# Reading a minibinder interface on a corrinoid protein

The target is the B12-binding N-terminal domain of dimethylamine corrinoid protein 1 from Methanosarcina acetivorans. Its site is a helical surface rich in methionine and other nonpolar residues, bordered by acidic side chains.

Target sequence: MSKEELLQELAGAVITCKKDAVLAAVEKAKGELDPSEIIEKGLAAGMNEVGVLFERGKLFLPHVMMAADAMTAGVEALKDLMPEGSASSK

The starting minibinder, 81 residues long: SRLVRRLARRARRLDLNDEREVERFLREVVRQVEPDATEEEIEEVVREVMRRLGGNPIAMAYFISLLVPKMLRNAERAAQQ

Modelled complex:
Amino acid sequence: MSKEELLQELAGAVITCKKDAVLAAVEKAKGELDPSEIIEKGLAAGMNEVGVLFERGKLFLPHVMMAADAMTAGVEALKDLMPEGSASSK
Amino acid sequence: SRLVRRLARRARRLDLNDEREVERFLREVVRQVEPDATEEEIEEVVREVMRRLGGNPIAMAYFISLLVPKMLRNAERAAQQ
Repeated sequence: MSKEELLQELAGAVITCKKDAVLAAVEKAKGELDPSEIIEKGLAAGMNEVGVLFERGKLFLPHVMMAADAMTAGVEALKDLMPEGSASSK
Repeated sequence: SRLVRRLARRARRLDLNDEREVERFLREVVRQVEPDATEEEIEEVVREVMRRLGGNPIAMAYFISLLVPKMLRNAERAAQQ
């Protein structure tokens, strides 16, 4: 898969708020993208889209909560690739 | 709306490890985001958010980061009506 396709899969998994899909997309991306790219260009892009849909009334609070939960599972899975002292706590 | 702007500024300073403060903050924000919700609906949503995300500051931060823009947009729309 291209880097663009991996990023779209990461974002799409967050938008659908499926924890398993986020974890699977993260696993596919680990060898191809840096952890910062996965988070900032993939997962966070998905969260931004959730925010847009939420502002427009297309999604509701339970969906937003589940998307945040799913994204965080993906971020936690990346900690194994981020040795002690290199993780950002933003 | 002065309340909404104060809540947005407070979001940046919120101690995510202080669950009681986070819970009180979420009640205020959810009320602004869902103005048609009853107090029972607000309490139920906040309880569920605290149950699922309360022990995870990273998850809570992401959740709050999406609520603040919606709250600001709702306040802007109300001011224009």

All structures and binding effects here are computed, not measured. Each candidate is made from the best design so far and compared with it, and its mutations carry forward only if it is predicted to improve binding.

## Helix 3 and the polar contacts of helix 4

Q: Is the candidate with V49R and N56H worth pursuing for binding?

A: No, it is predicted to bind far worse. Binder Val49 originally rests against target Met65, while binder Asn56 only grazes target Thr72 and Glu76. The mutant cannot be placed reliably on the target. Forcing a charged arginine into a nonpolar contact is a plausible cause, but the two mutations are not separated.

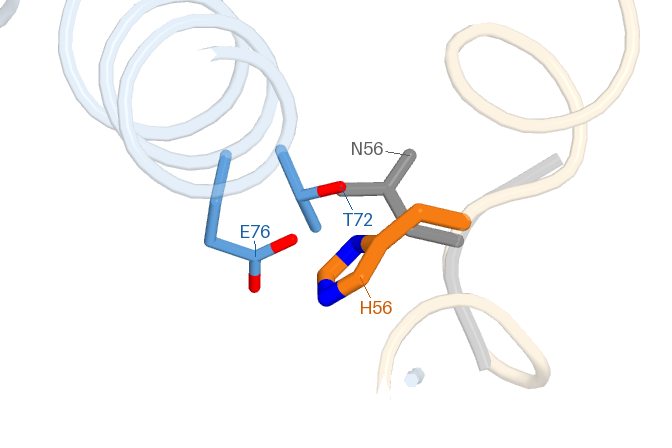
N56H near target Thr72 and Glu76, with the old binder overlaid on the new pose, the old side chain gray, the new one orange and target residues blue. Dashes in these pictures mark polar contacts in a single prediction; the text counts only contacts that most of the models share.

Q: Where does K70Q belong: stronger binder, weaker binder, or no change?

A: Weaker binder, by prediction. Binder Lys70 lies against target Phe54 and Glu55 and hydrogen-bonds to their backbone. Glutamine keeps only the Phe54 packing, suggesting that this shorter, neutral side chain serves those backbone oxygens less well.

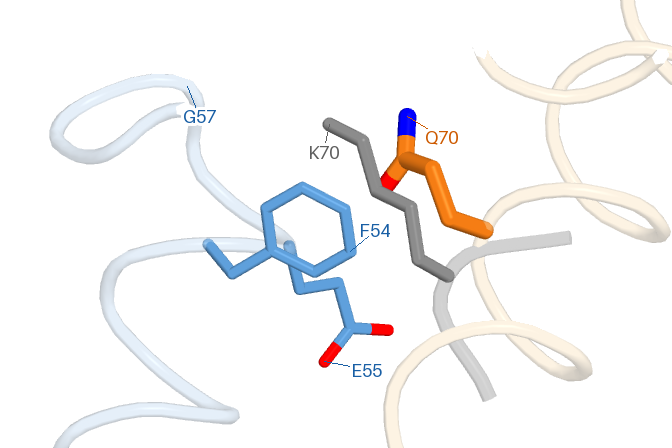
K70Q beside target Phe54, Glu55 and Gly57.

Q: True or false: V49I would outperform the best design so far.

A: False, it is expected to underperform. Although larger than valine, binder Ile49 hardly meets target Met65. Binder Leu53 and Ala59 also lose their packing against target Asp69 and Thr72, respectively, so the extra carbon may disturb how the helices sit.

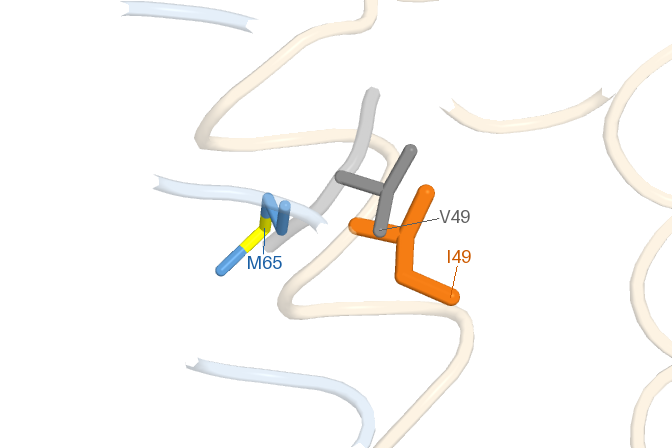
V49I beside target Met65.

Q: Is L53Y together with K70F worth pursuing?

A: No, predicted binding is far worse. Binder Leu53 normally touches target Met65 and Asp69, and binder Lys70 bonds to the target backbone. No trustworthy pose emerges for the mutant. A phenylalanine side chain cannot make those hydrogen bonds, and tyrosine may crowd its site; either could contribute.

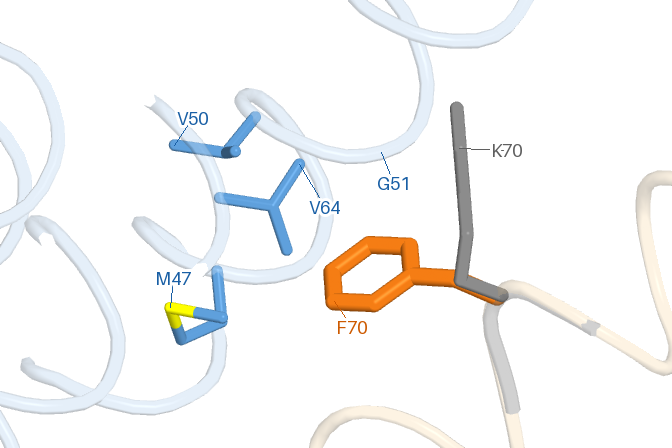
K70F with target Met47, Val50, Gly51 and Val64, the old binder overlaid on the new pose.

## Binder Tyr62 and the edge near helix 2

Q: Does Y62V give a stronger binder, a weaker binder, or no change?

A: A weaker binder, as modelled. The ring of binder Tyr62 reaches target Met71, whereas valine contacts target Ala68 instead. Binder Lys70 also loses its hydrogen bond to target Phe54, although binder Arg73 gains one to the backbone of target Glu55. Valine seems a poor substitute for a broad ring against methionine.

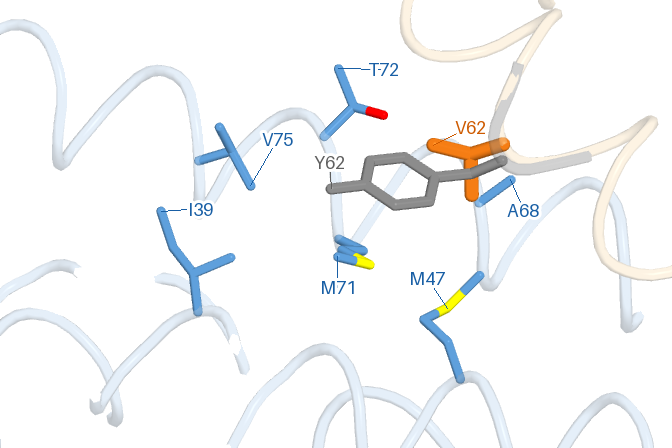
Y62V among target Met47, Ala68, Met71 and Thr72.

Q: True or false: E34P would bind better than the best design so far.

A: False, its computed binding is worse. Binder Glu34, in a loop, skims target Phe60 and Leu61; proline skims only Leu61. Despite gains elsewhere, binder Val30 and Val33 lose their respective contacts with target Leu61 and Phe54. Proline restricts the backbone and may shift the neighbouring helix.

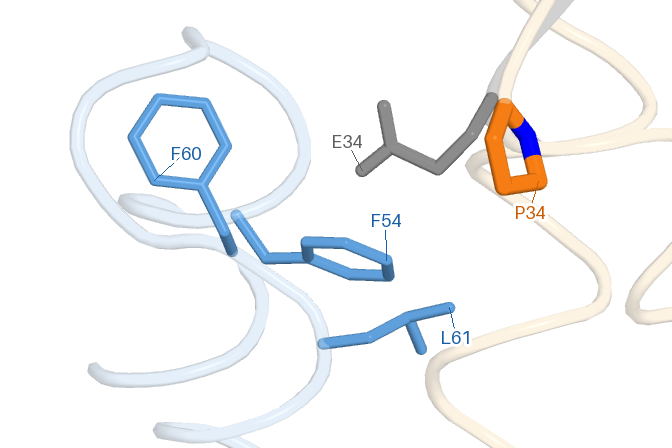
E34P near target Phe54, Phe60 and Leu61.

Q: Does V30Y with Y62A merit pursuing?

A: No, it is expected to bind far worse. Binder Tyr30 touches target Leu61, as valine does, but binder Ala62 scarcely reaches target Met71. A new salt bridge from binder Arg77 to target Glu55 does not compensate. Losing the ring is a likely cost, given Y62V, though V30Y may add to it.

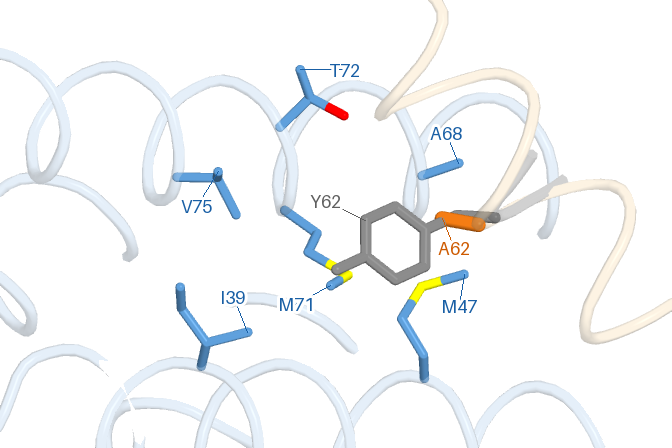
Y62A facing target Met47, Ala68 and Met71.

Q: Which bin fits E48R with Y62R: stronger, weaker, or unchanged?

A: Weaker, in the prediction. Binder position 48 trades target Met65 for target Pro62, and binder Arg62 hydrogen-bonds to target Thr72 instead of packing against Met71. Length and a polar contact may not replace an aromatic face, but the effect of E48R cannot be separated out.

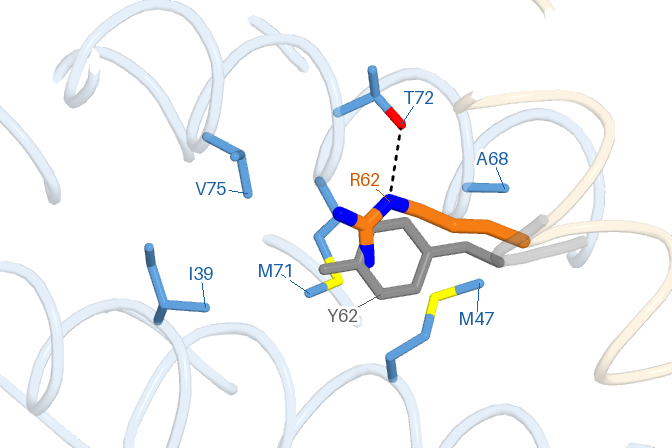
Y62R among target Ala68, Met71, Thr72 and Val75.

## The nonpolar face of helix 4

Q: True or false: F63M with R73Y would outperform the best design so far.

A: True, it is predicted to bind better, and both mutations carry forward. Binder Met63 keeps phenylalanine's contacts with target Val64 and Met65 but gives up Leu61. Binder Tyr73 lies against target Glu55 in place of arginine's salt bridge, and binder Tyr62 gains target Val75. Flexible methionine may let the helix settle, though neither mutation can claim the gain alone.

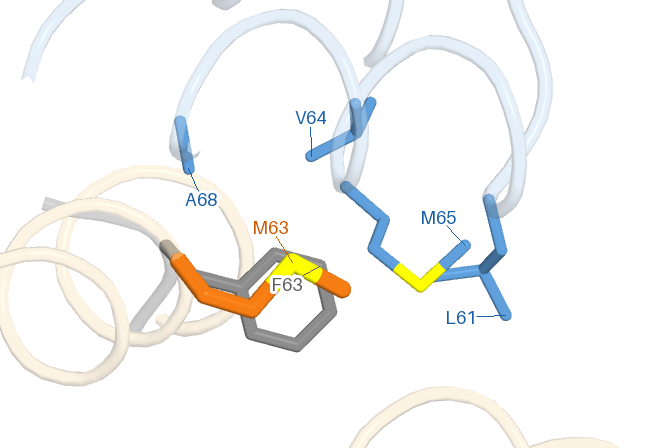
F63M beside target Leu61, Val64, Met65 and Ala68.

Q: Is M63F with L66I worth pursuing?

A: No, modelled binding is far worse. Beforehand, binder Met63 touches target Val64 and Met65, and binder Leu66 touches target Met47 and Val64. The mutant's placement is too uncertain to read contacts from. A rigid ring and a branched isoleucine might compete for room around target Val64.

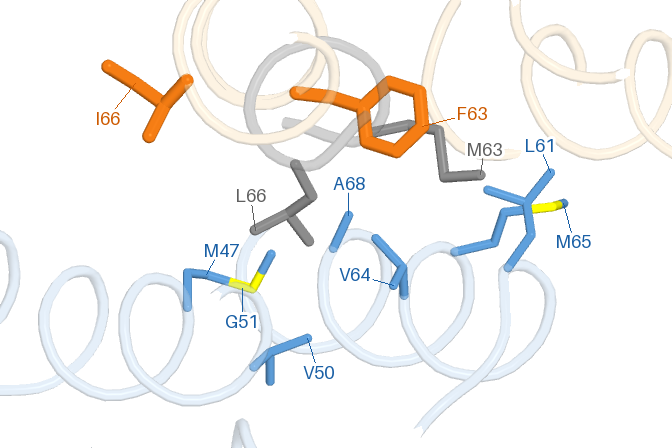
M63F and L66I with target Met47, Leu61, Val64 and Met65.

Q: How does M63F with P69A sort: stronger, weaker, or no change?

A: Weaker, as computed. Binder Phe63 regains target Leu61, but binder Tyr62 loses target Met47, Ala68 and Val75. Binder position 69 only brushes target Glu55 with either residue. This points toward methionine at position 63, although replacing a proline could itself reshape the helix.

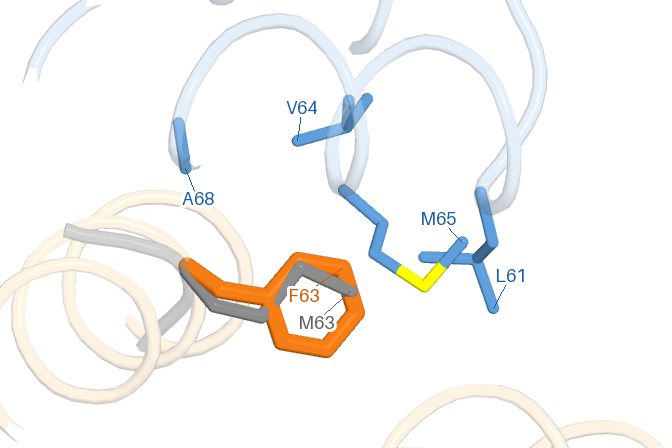
M63F beside target Leu61, Val64, Met65 and Ala68.

Q: True or false: L66I alone would beat the best design so far.

A: False, it is predicted to bind worse. Binder Ile66 keeps target Met47 and Val64 and adds Gly51 and Phe54. Other contacts rearrange: binder Leu53 moves from target Met65 to Ala68, which binder Tyr62 loses. Touching more residues locally need not mean a better overall fit.

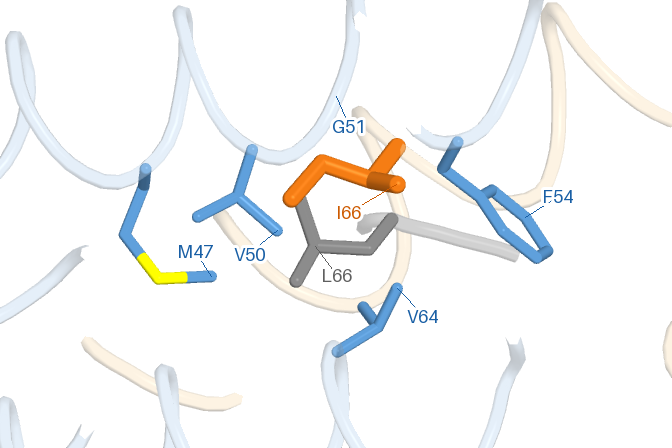
L66I among target Met47, Gly51, Phe54 and Val64.

## The flanking helices and their fit with helix 4

Q: Is E19D worth pursuing for binding?

A: No, it is expected to bind slightly worse. Neither glutamate nor aspartate at binder position 19 keeps a consistent contact with the target. Contacts appear elsewhere, including binder Val33 against target Leu61, but they do not explain the small loss.

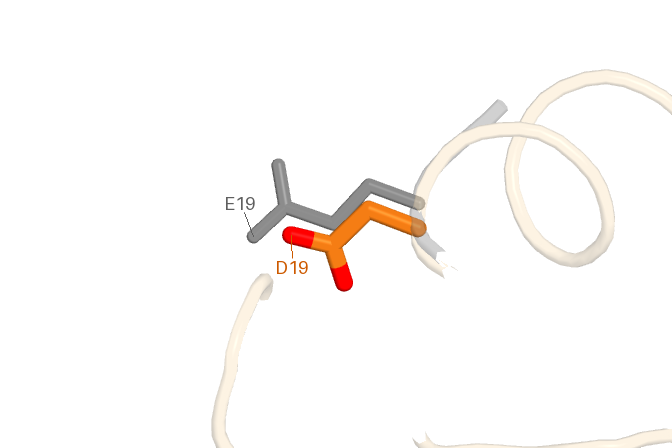
E19D, with no target residue close enough to be drawn.

Q: Into which bin does L53V fall: stronger, weaker, or no change?

A: Essentially no predicted change, so it is not kept. Binder Val53 touches target Ala68 instead of Met65 and Asp69. Binder Arg52 gains packing against target Met66 and Asp69 but approaches the like charge of target Lys19, while binder Tyr62 loses target Met47 and Ala68. Gains and losses may cancel.

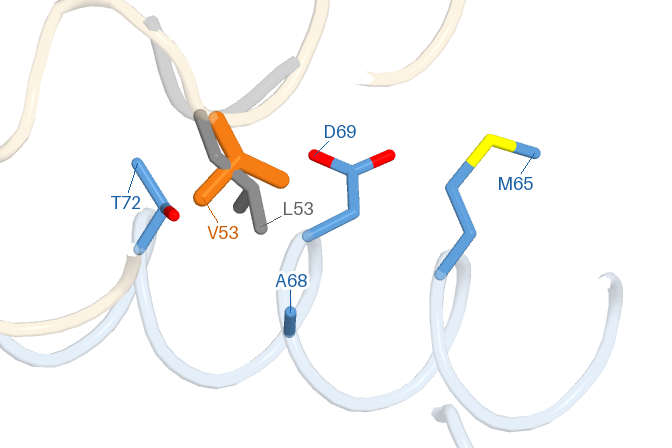
L53V near target Met65, Ala68, Asp69 and Thr72, the old binder overlaid on the new pose.

Q: True or false: L53V, L66I and R77E together would outperform the best design so far.

A: True, predicted binding improves, and all three carry forward. Binder Val53 again shifts to target Ala68, binder Ile66 adds target Gly51 and Phe54, and binder Asn56 gains target Thr72. Binder position 77 has no persistent target contact before or after. Since L53V alone ties and L66I alone loses, the two may fit cooperatively, or R77E may act indirectly; the contacts do not settle which.

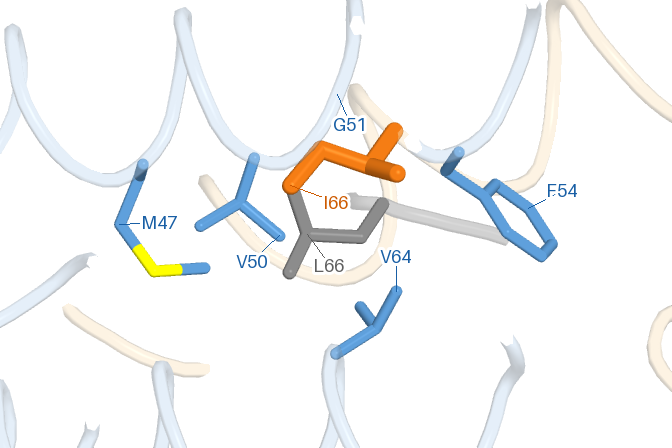
L66I facing target Met47, Val50, Gly51, Phe54 and Val64.

## The rim and its neighbouring contacts

Q: Is N56L a mutation worth pursuing?

A: No, computed binding is far worse. Binder Asn56 now sits against target Thr72 and Val75 and hydrogen-bonds to Glu76. With leucine, no dependable pose is found. Its side chain cannot supply that bond, and it may also suit the loop's shape less well.

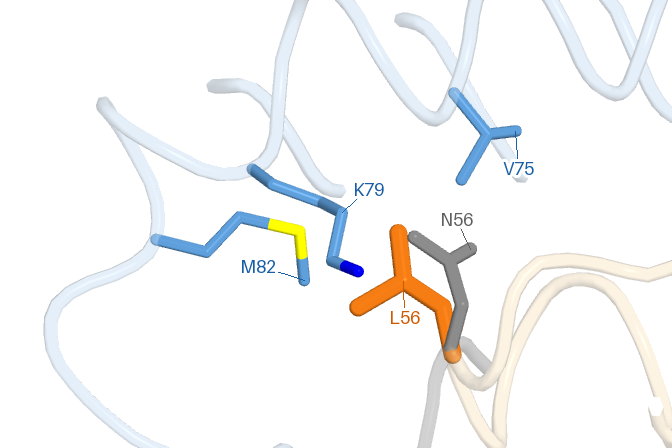
N56L with target Val75, Lys79 and Met82, the old binder overlaid on the new pose.

Q: Is the V33L candidate a stronger binder, a weaker binder, or unchanged?

A: Slightly stronger by prediction, and the mutation is kept. Binder Leu33 contacts target Phe54, as valine does, while binder Leu67 gains target Leu61. The longer side chain may make this nonpolar patch fit a little more snugly.

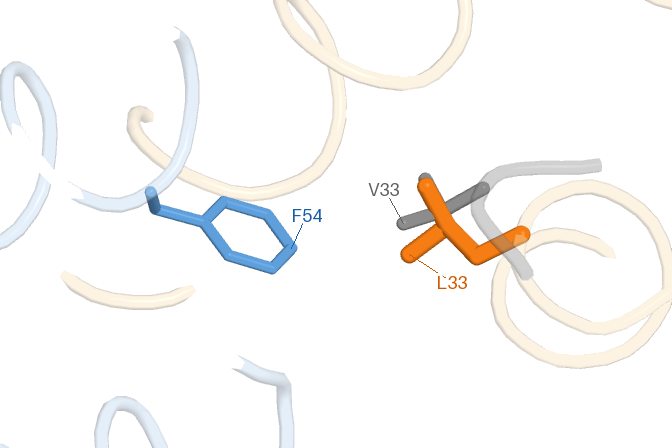
V33L beside target Phe54.

Q: True or false: I58L with I66L would outperform the best design so far.

A: False, it is predicted to fall far short. Binder Leu58 keeps target Val75 and adds Thr72, Ser89 and Lys90, while binder Leu66 trades target Phe54 for Val50. Despite other gains, binder Val30, Leu33 and Glu48 lose target Leu61, Phe54 and Met65, respectively. The altered branching may tilt the binder, but neither mutation is isolated in this background.

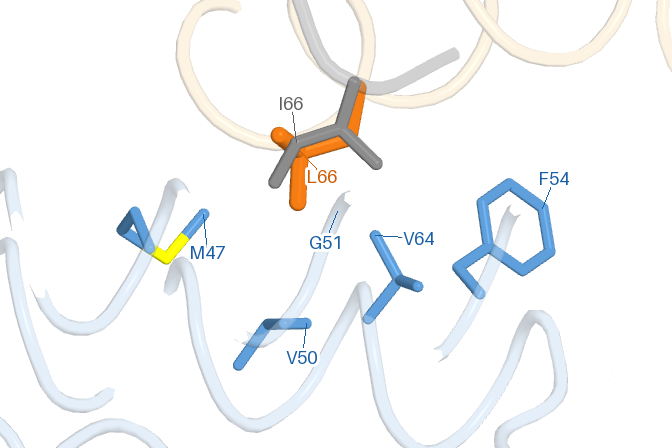
I66L among target Met47, Val50, Gly51, Phe54 and Val64.

## The whole interface

The best design overall carries V33L, L53V, F63M, L66I, R73Y and R77E. It is predicted to bind far better than the starting design, and its interface is modelled with confidence.

Its sequence: SRLVRRLARRARRLDLNDEREVERFLREVVRQLEPDATEEEIEEVVREVMRRVGGNPIAMAYMISILVPKMLYNAEEAAQQ

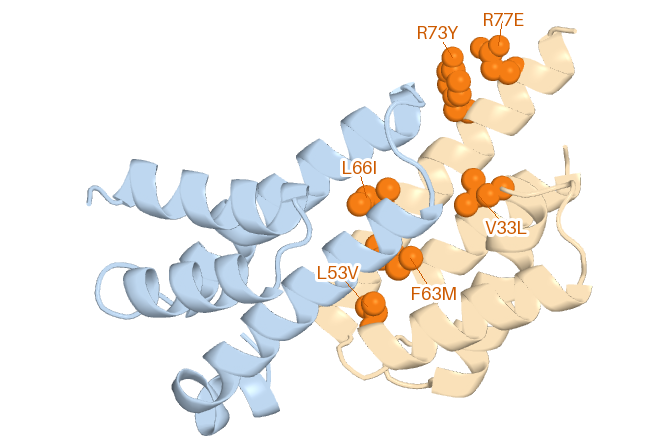
The whole final complex, with the target pale blue, the binder pale orange and side chains that differ from the start as orange spheres.

The predictions favor a nonpolar face on binder helix 4. An aromatic Tyr62 lies against target Ala44, Met47 and Met71, and a flexible Met63 against target Val64, Met65 and Ala68. Binder Ile66 and Leu67 extend this face to target Phe54 and Leu61. Aliphatic side chains support it: binder Val30 on target Leu61, Leu33 on Phe54, Val49 on Met65 and Val53 on Ala68. Binder Met63, Val53 and Ile66 are favored only as parts of combinations, so their value may depend on their neighbours.

At the edges, the predictions favor well-placed polar groups. Binder Lys70 bonds to the backbone of target Phe54 and Glu55, and binder Asn56 to target Glu76. Binder Arg52 forms a salt bridge with target Asp69, though no mutation tests its importance.

On the binder, the predictions argue against removing the ring at position 62, replacing the hydrogen-bonding residues at 56 or 70, enlarging Val49, or putting proline at 34. They favor side chains that fit together across the whole site over those that merely add contacts in one place.